# An antibody Fv against inosine-5'-monophosphate dehydrogenase

Target, from inosine-5'-monophosphate dehydrogenase: MARRIADVMTRRVVYLPADTPLDEAAQAMRDQGIGDVVVTQGPAVSGIVTDRDIVVRAVAEGLAPAKTTLGAIATRELIMIEESATVEEAVQAMRSRAVRRLVVCDAERNAVGLLSLSDIALLPLPSAA

Starting Fv, VH and VL: VH: QVQLVQSGAEVKKPGSSVKVSCKASGGTFTYYIFNWVRQAPGQGLEWMGGIIPYSGTANYAQKFQGRVTITADKSTSTAYMELSSLRSEDTAVYYCARSPLFLTDFGSLLDVWGQGTTVTVSS VL: QSVLTQPPSASGTPGQRVTISCSGSSSNIGRSLVNWYQQLPGTAPKLLIYDDNERPSGVPDRFSGSKSGTSASLAISGLQSEDEADYYCAAWDSSLSALVFGGGIKLTVL

Co-folded model of the target and the binder:
């Protein structure tokens, strides 16, 4: 049976506003045990920021975390996939769009989860039978 | 370590108002939801409403609409709940509780709770 | 009349397994994640189980949650005297636009 992304995705999707300072975003990631946040501009989803993005796009560039916002470093192209899709379909979408994360949506296009390559890498290997 | 510290116990007369405070320390305040939940003596938990300090947006349970006002002061990291037109049935312990901002379940995970504030309404 | 229905009490003896139920509807448990709160006598509630079946750091693995359809369950294995408390299920209700709780269940350890 093909595995469904709904079975492996991160279901609690934390969001933070785009003008959140990076030091406060990092504290939220630490306190909630998460490595990703969805970034919002008003009511709309506008991007994704990872803990790696904070390191690579801010710390490595010498930017002050307290004076740099999530919006300034966010990945803005959001690739969506329906929760009914298989893990194989998700991997193909990540490859073809060159992204490491997908926003998972329901039939009404509400964000219901986040799927990363790390989520897929933790799956047990299929049996040789 | 995040803590929510609430103001002290209050004794109030019917018809008056009470304002309870909830100060957050050891973590961020602005980018969470702060909820108010009350518990009458010998009874269960009842959600009253909550606020997102970032936007100042407050939501209220229908039962309390028009009597409760929830506010937040970002500069002091403090949330407030004011309940007006008090009645004896408003005698309860009032808790504040924090939730992360979630896209799907509006503020439904109460991960940190204050110690509670006892409000007694008696004539 | 709480929106979520729990029995008012339960009991068990040390070492036993107890299951605590919580019944809801398609507007709450049927479409939202369920959280469980423990309230020890004279204290504030604390988060016990979140997202149907996850344990926060510091909660023993003898506490477990599950969900089927519009019903949720909390199981406590290896019951201990310190488990004597009130237990509340909670979920967001989309039709009420409100956080709803069960009526609470008082667990007595005999």
């Amino acid at each position: 049976m093909a595995r469904r992304i709904a079975d492996v995705m991160t279901r609690r999707v934390v969001y933070l506003p785009a003008d959140t300072p990076l030091d406060e975003a990092a504290q939220a990631m630490r306190d909630q045990g998460i490595g990703d946040v969805v970034v919002t501009q008003g009511p709309a989803v506008s991007g994704i920021v990872t803990d790696r993005d904070i390191v690579v796009r801010a710390v490595a560039e010498g930017l002050a975390p307290a004076k740099t916002t999530l919006g300034a470093i966010a990945t803005r192209e959001l690739i969506m996939i329906e929760e009914s899709a298989t893990v194989e379909e998700a991997v193909q979408a990540m490859r073809s769009r060159a992204v490491r994360r997908l926003v998972v949506c329901d039939a009404e296009r509400n964000a219901v989860g986040l799927l990363s390559l790390s989520d897929i890498a933790l799956l047990p290997l299929p049996s040789a039978a | 370590q995040v803590q929510l510290v609430q103001s002290g116990a209050e004794v109030k007369k019917p018809g008056s108002s009470v304002k309870v405070s909830c100060k957050a320390s050891g973590g961020t305040f602005t980018y969470y939801i702060f909820n108010w939940v009350r518990q009458a003596p010998g009874q269960g938990l009842e959600w009253m409403g909550g606020i997102i300090p970032y936007s100042g947006t407050a939501n209220y349970a229908q039962k309390f609409q028009g009597r409760v006002t929830i506010t937040a002061d970002k500069s002091t990291s403090t949330a407030y709940m004011e309940l007006s037109s008090l009645r004896s049935e408003d005698t309860a312990v009032y808790y504040c509780a924090r939730s992360p901002l979630f896209l799907t379940d509006f503020g439904s995970l109460l991960d940190v709770w204050g110690q509670g504030t006892t409000v007694t309404v008696s004539s | 009349q709480s929106v979520l229905t729990q029995p008012p009490s339960a009991s068990g003896t040390p070492g036993q397994r107890v299951t605590i139920s919580c019944s809801g509807s398609s507007s709450n448990i049927g479409r939202s994640l369920v959280n469980w709160y423990q309230q020890l006598p004279g204290t504030a509630p604390k988060l016990l189980i979140y997202d149907d079946n996850e344990r926060p750091s510091g909660v023993p693995d003898r506490f477990s949650g599950s969900k089927s359809g519009t019903s949720a369950s909390l199981a406590i294995s290896g019951l201990q005297s310190e488990d004597e408390a009130d237990y509340y299920c909670a979920a967001w209700d989309s039709s009420l636009s409100a956080l709803v709780f069960g009526g609470g269940i008082k667990l007595t350890v005999l």

The site follows the target from Arg12 through a short strand to Pro21, and continues onto a helix bearing Glu24 and Gln32. In the starting design, CDR-H3 lies along Val13 to Tyr15, CDR-H1 and CDR-H2 meet around Pro17, and the light chain approaches Arg12.

All structures here are predicted, and every change in binding is computed from them rather than measured. Antibody residues are marked VH or VL and numbered sequentially along each chain, while unmarked residues belong to the target. Each design makes one change to the baseline, the best design up to that point.

## CDR-H3 and the surface around Arg12

VH Phe102Ile puts a branched aliphatic side chain in place of a CDR-H3 ring that rests against Arg12 and Val14. The variant's predicted affinity is far higher than that of the start, and it becomes the baseline.

Isoleucine keeps only the Arg12 contact, but others appear nearby: VH Leu109 meets Arg12, VH Asp111 hydrogen-bonds to Gln32, and VL Leu33 reaches Arg11. The smaller residue probably lets the surrounding loops settle closer to the target.

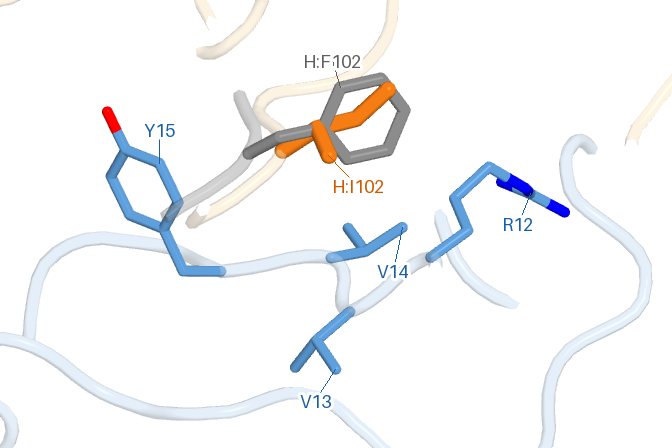
VH Phe102Ile beside Arg12, Val13, Val14 and Tyr15, with the old side chain gray, the new one orange and target residues blue. The close-ups each come from a single predicted structure, whose polar contacts are dashed; some don't hold up in repeat predictions, and the text doesn't count them.

VH Pro100Ser replaces a CDR-H3 proline that lies against Val14 and Gln32. The change deserves a look because it greatly impairs predicted binding, and proline stays. The variant cannot be placed reliably on the target. Serine may give up both a nonpolar contact and the backbone restraint that shapes the loop.

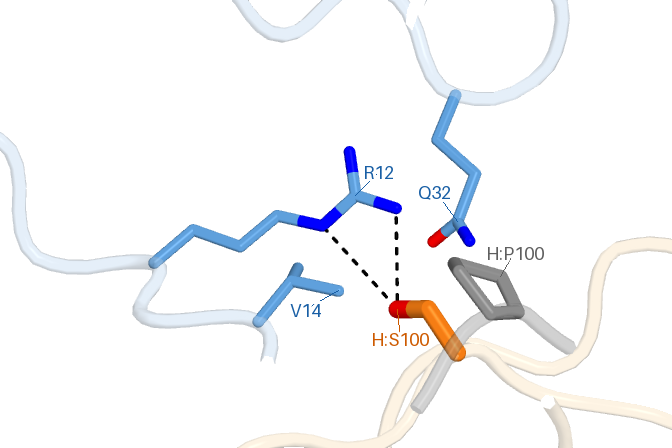
VH Pro100Ser with Arg12, Val14 and Gln32.

VL Asp51Gln neutralizes a CDR-L2 residue that sits against Arg12 and forms a salt bridge with it. In sum, the prediction is a large setback, and the baseline stands. No dependable binding arrangement emerges. An amide can still form hydrogen bonds, so the likely loss is the negative charge facing the arginine.

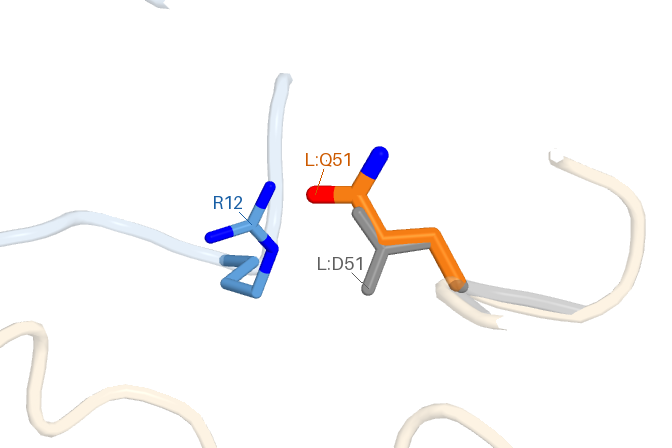
VL Asp51Gln, overlaid on the baseline structure, beside Arg12.

## The target helix and the neighboring strand

VH Tyr32Glu puts an acid in CDR-H1, where tyrosine only grazes Ala28, Asp31 and Gln32 of the target helix. Computed affinity is far lower, so tyrosine is retained. The variant's position on the target is uncertain, and such light contacts hardly explain the loss. The ring may support neighboring loops, or Asp31 may repel the new carboxylate.

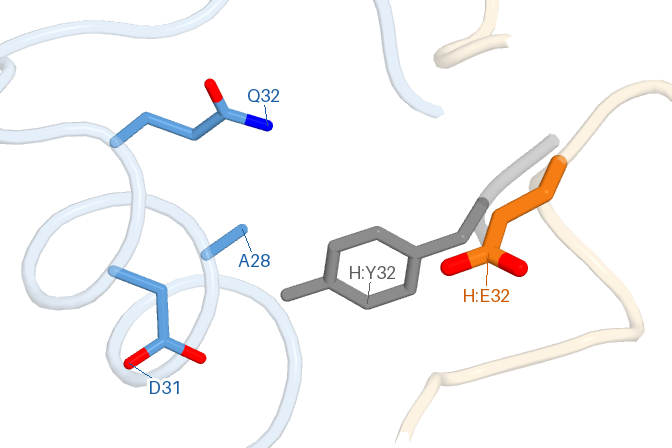
VH Tyr32Glu with Ala28, Asp31 and Gln32.

VH Leu101Asn alters a CDR-H3 residue that leans on Tyr15 and shares a backbone hydrogen bond with it. The change is instructive because it severely weakens modelled binding, and it is dropped. The model finds no convincing placement. Asparagine has the same backbone groups, which suggests that leucine's nonpolar side chain helps hold the pairing together.

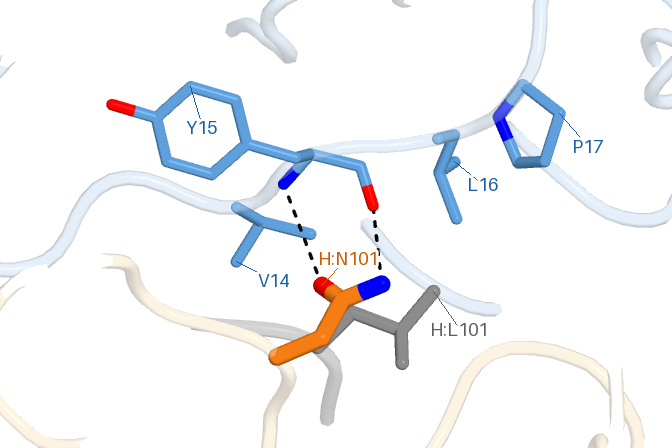
VH Leu101Asn alongside Val14, Tyr15, Leu16 and Pro17.

VH Thr28Gln lengthens a CDR-H1 side chain that brushes Gln27. The predicted result is an essentially neutral change, and threonine remains. Glutamine gains a hydrogen bond to Asp31, but at the rim of an interface such a bond may do little more than replace one with water.

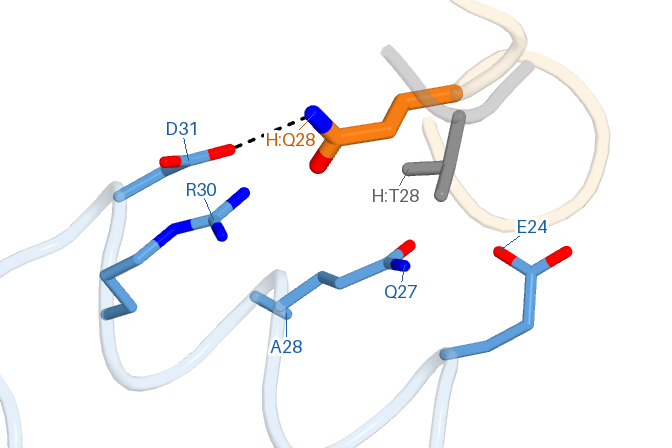
VH Thr28Gln near Glu24, Gln27, Ala28, Arg30 and Asp31.

## Between Arg12 and Gln32

VH Leu109Glu introduces a charge where a CDR-H3 leucine touches Arg12. This variant has higher predicted affinity and becomes the baseline.

Glutamate forms a salt bridge with Arg12, and the framework residue VL Tyr50 comes into contact with the same arginine. VL Asp51 loses its own salt bridge, although it stays alongside. Arg12 thus changes partners, and the gain plausibly reflects a better combination of charge pairing and enclosure.

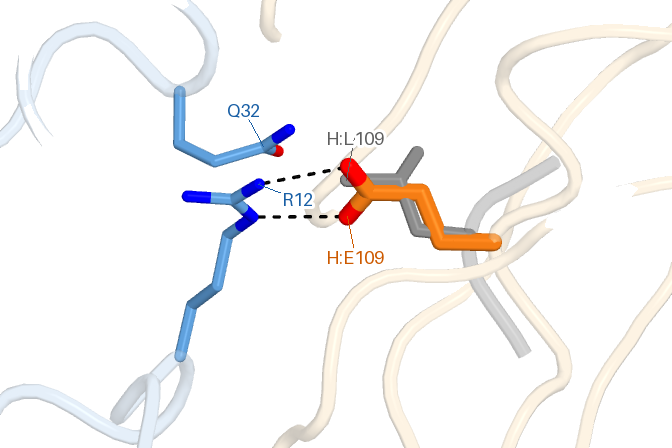
VH Leu109Glu with Arg12 and Gln32.

VL Asp51Tyr places an aromatic ring where aspartate now touches Arg12 without a salt bridge. The change merits attention because it sharply impairs predicted binding, and aspartate is kept. The bound geometry is left unresolved. Crowding is possible, but tyrosine and glutamine both remove a negative charge, which may matter near Arg12 even without direct pairing.

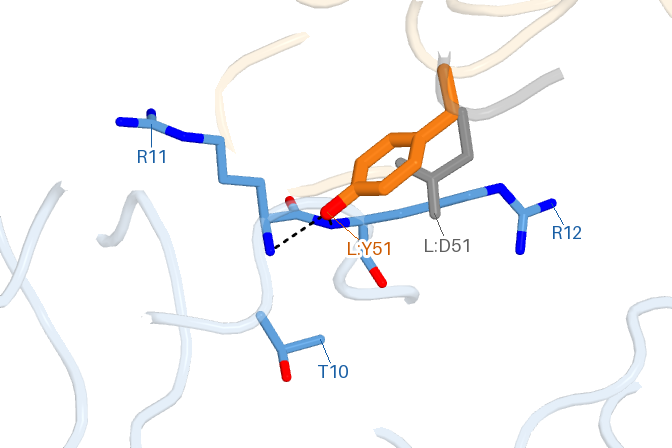
VL Asp51Tyr near Thr10, Arg11 and Arg12.

VH Asp111Asn converts an acid to its amide at the base of CDR-H3, where it hydrogen-bonds to Gln32. The computed verdict is an improvement, and the change is carried forward. Asparagine bonds to the same glutamine, so the contacts do not explain the gain. A neutral partner may be cheaper to strip of water, or may ease repulsion in a loop that now carries VH Glu109.

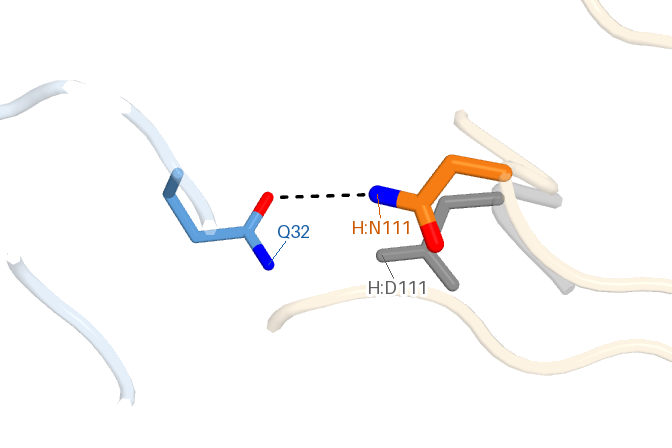
VH Asp111Asn beside Gln32.

## The Val13 patch and the flanking loops

VH Leu103Glu changes a CDR-H3 residue that nestles against Val13, Tyr15 and Ala111 and makes a backbone hydrogen bond with Val13. Predicted affinity falls far below the baseline, so leucine stays. No trustworthy complex is obtained. A carboxylate would probably lose water in this largely nonpolar patch without adequate compensation.

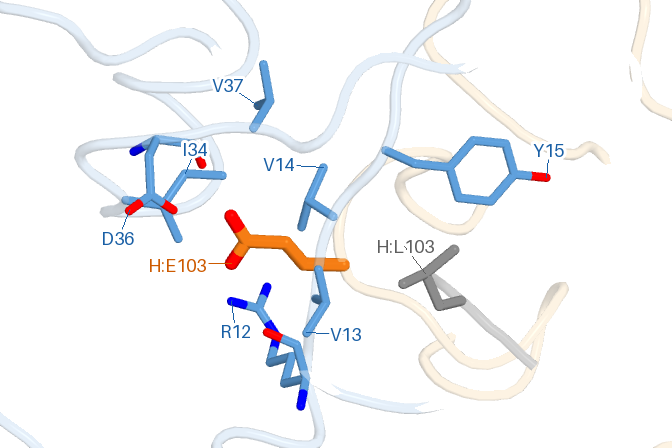
VH Leu103Glu, overlaid on the baseline structure, with Arg12 to Tyr15, Ile34, Asp36 and Val37.

VL Arg31Gln removes a positive charge from CDR-L1, where arginine makes glancing contact with Arg11 and Asp106. The change is notable because it greatly reduces modelled binding, and it is not kept. Glutamine still skims Arg11 but no longer reaches Asp106. Lost attraction to that acid may contribute, though the contacts seem too slight to account for the whole effect.

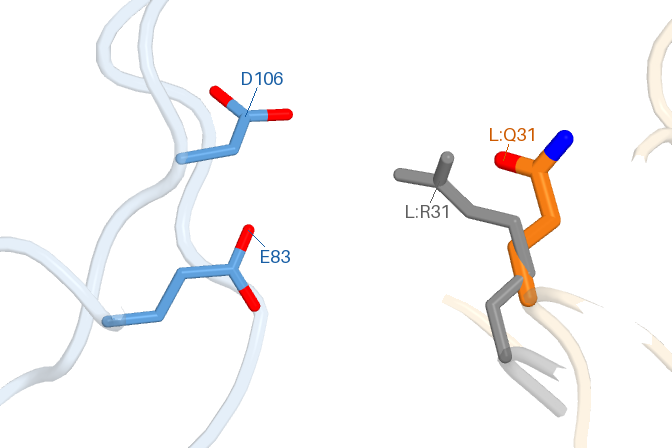
VL Arg31Gln with Glu83 and Asp106.

VH Tyr54Gly removes the CDR-H2 side chain that covers Pro17 and Asp19. This amounts to a large predicted setback, leaving the baseline unchanged. The variant has no well-defined fit to the target. Aromatic rings stack well on proline, and glycine presumably forfeits that surface while loosening the loop.

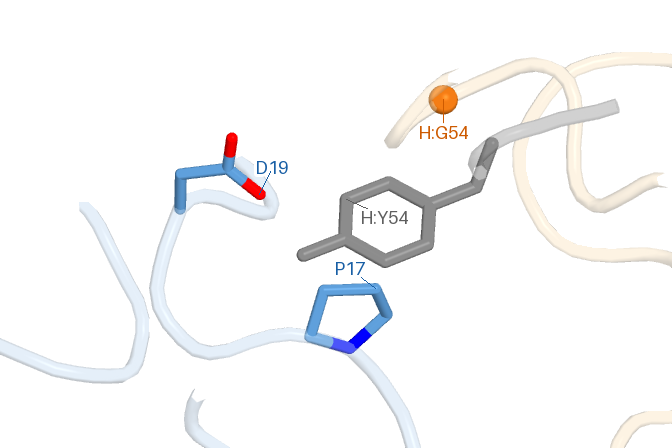
VH Tyr54Gly beside Pro17 and Asp19.

VH Tyr54Leu exchanges the same ring, over Pro17 and Asp19, for a sizeable aliphatic group. Expected affinity is again far lower, and tyrosine remains. This complex is also too uncertain to interpret. Together, the two substitutions suggest that the position needs a flat aromatic face, and perhaps the hydroxyl, beyond simple nonpolar bulk.

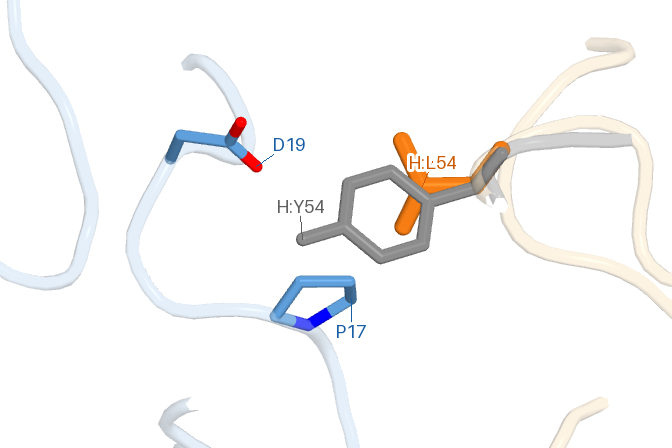
VH Tyr54Leu, overlaid on the baseline structure, with Pro17 and Asp19.

## Where VH and VL meet Arg12

VH Glu109Asp shortens the acid that forms the salt bridge with Arg12. The comparison is useful because the change impairs predicted binding with the charge intact, and glutamate is retained. Aspartate still bridges to Arg12, but VH Tyr31 loses contact with Leu16. Reaching the arginine with a shorter side chain may shift the Fv at a cost elsewhere.

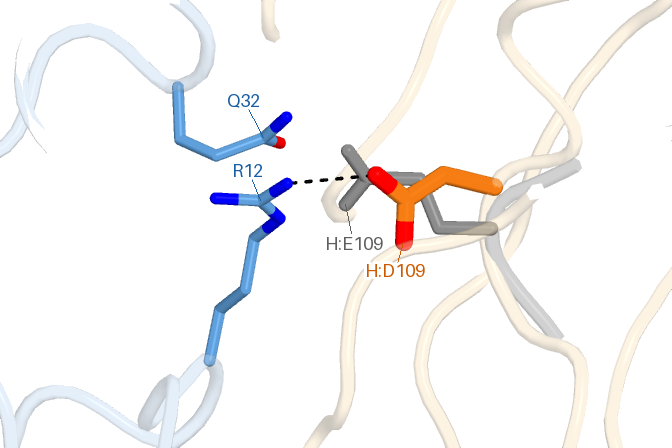
VH Glu109Asp with Arg12 and Gln32.

VL Asp51Glu lengthens the light-chain acid that rests against Arg12. The prediction comes out roughly neutral, so the baseline keeps aspartate. Glutamate preserves the contact. Set beside glutamine and tyrosine, it suggests that charge matters more than exact length here.

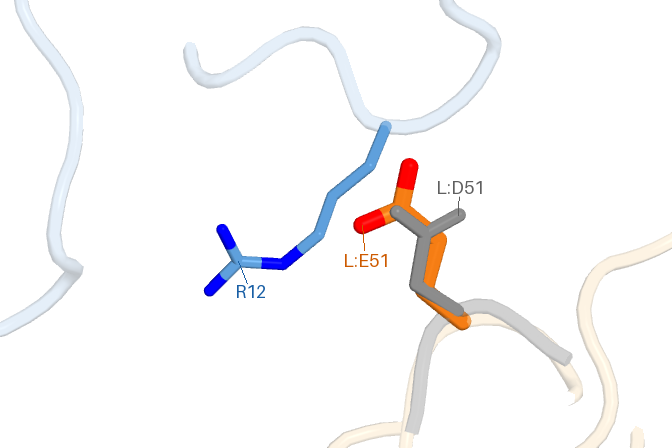
VL Asp51Glu beside Arg12.

## The interface as a whole

The best design of the series carries VH Phe102Ile, VH Leu109Glu and VH Asp111Asn. Its interface is modelled with confidence, and its predicted binding is far better than that of the start.

Final Fv: VH: QVQLVQSGAEVKKPGSSVKVSCKASGGTFTYYIFNWVRQAPGQGLEWMGGIIPYSGTANYAQKFQGRVTITADKSTSTAYMELSSLRSEDTAVYYCARSPLILTDFGSELNVWGQGTTVTVSS VL: QSVLTQPPSASGTPGQRVTISCSGSSSNIGRSLVNWYQQLPGTAPKLLIYDDNERPSGVPDRFSGSKSGTSASLAISGLQSEDEADYYCAAWDSSLSALVFGGGIKLTVL

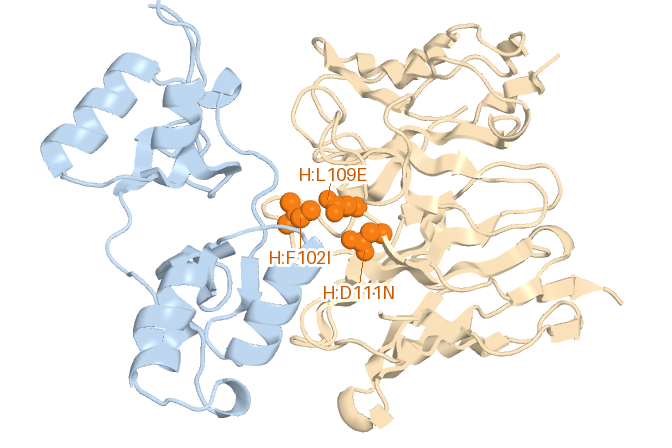
The final complex, with the target pale blue, the Fv pale orange and the side chains that differ from the start as orange spheres.

The predictions favor a CDR-H3 that pairs its backbone with Val13 and Tyr15 through nonpolar VH Leu101 and VH Leu103, supported by VH Pro100 and by isoleucine rather than phenylalanine at VH 102. Tyrosines cover the Pro17 region: VH Tyr54 tolerates neither replacement tried, while VH Tyr31 makes broad contact but is untested.

Around Arg12, they favor the reach of glutamate at VH 109 and either acid at VL 51. Facing Gln32, a neutral amide at VH 111 is preferred, whereas VH 28 accepts threonine or glutamine.

The changes they disfavor are polar residues in the nonpolar stretch of CDR-H3, loss of the ring at VH 54 and loss of charge at VL 51. VH Tyr32 and VL Arg31 are also best preserved, however lightly they appear to touch the target.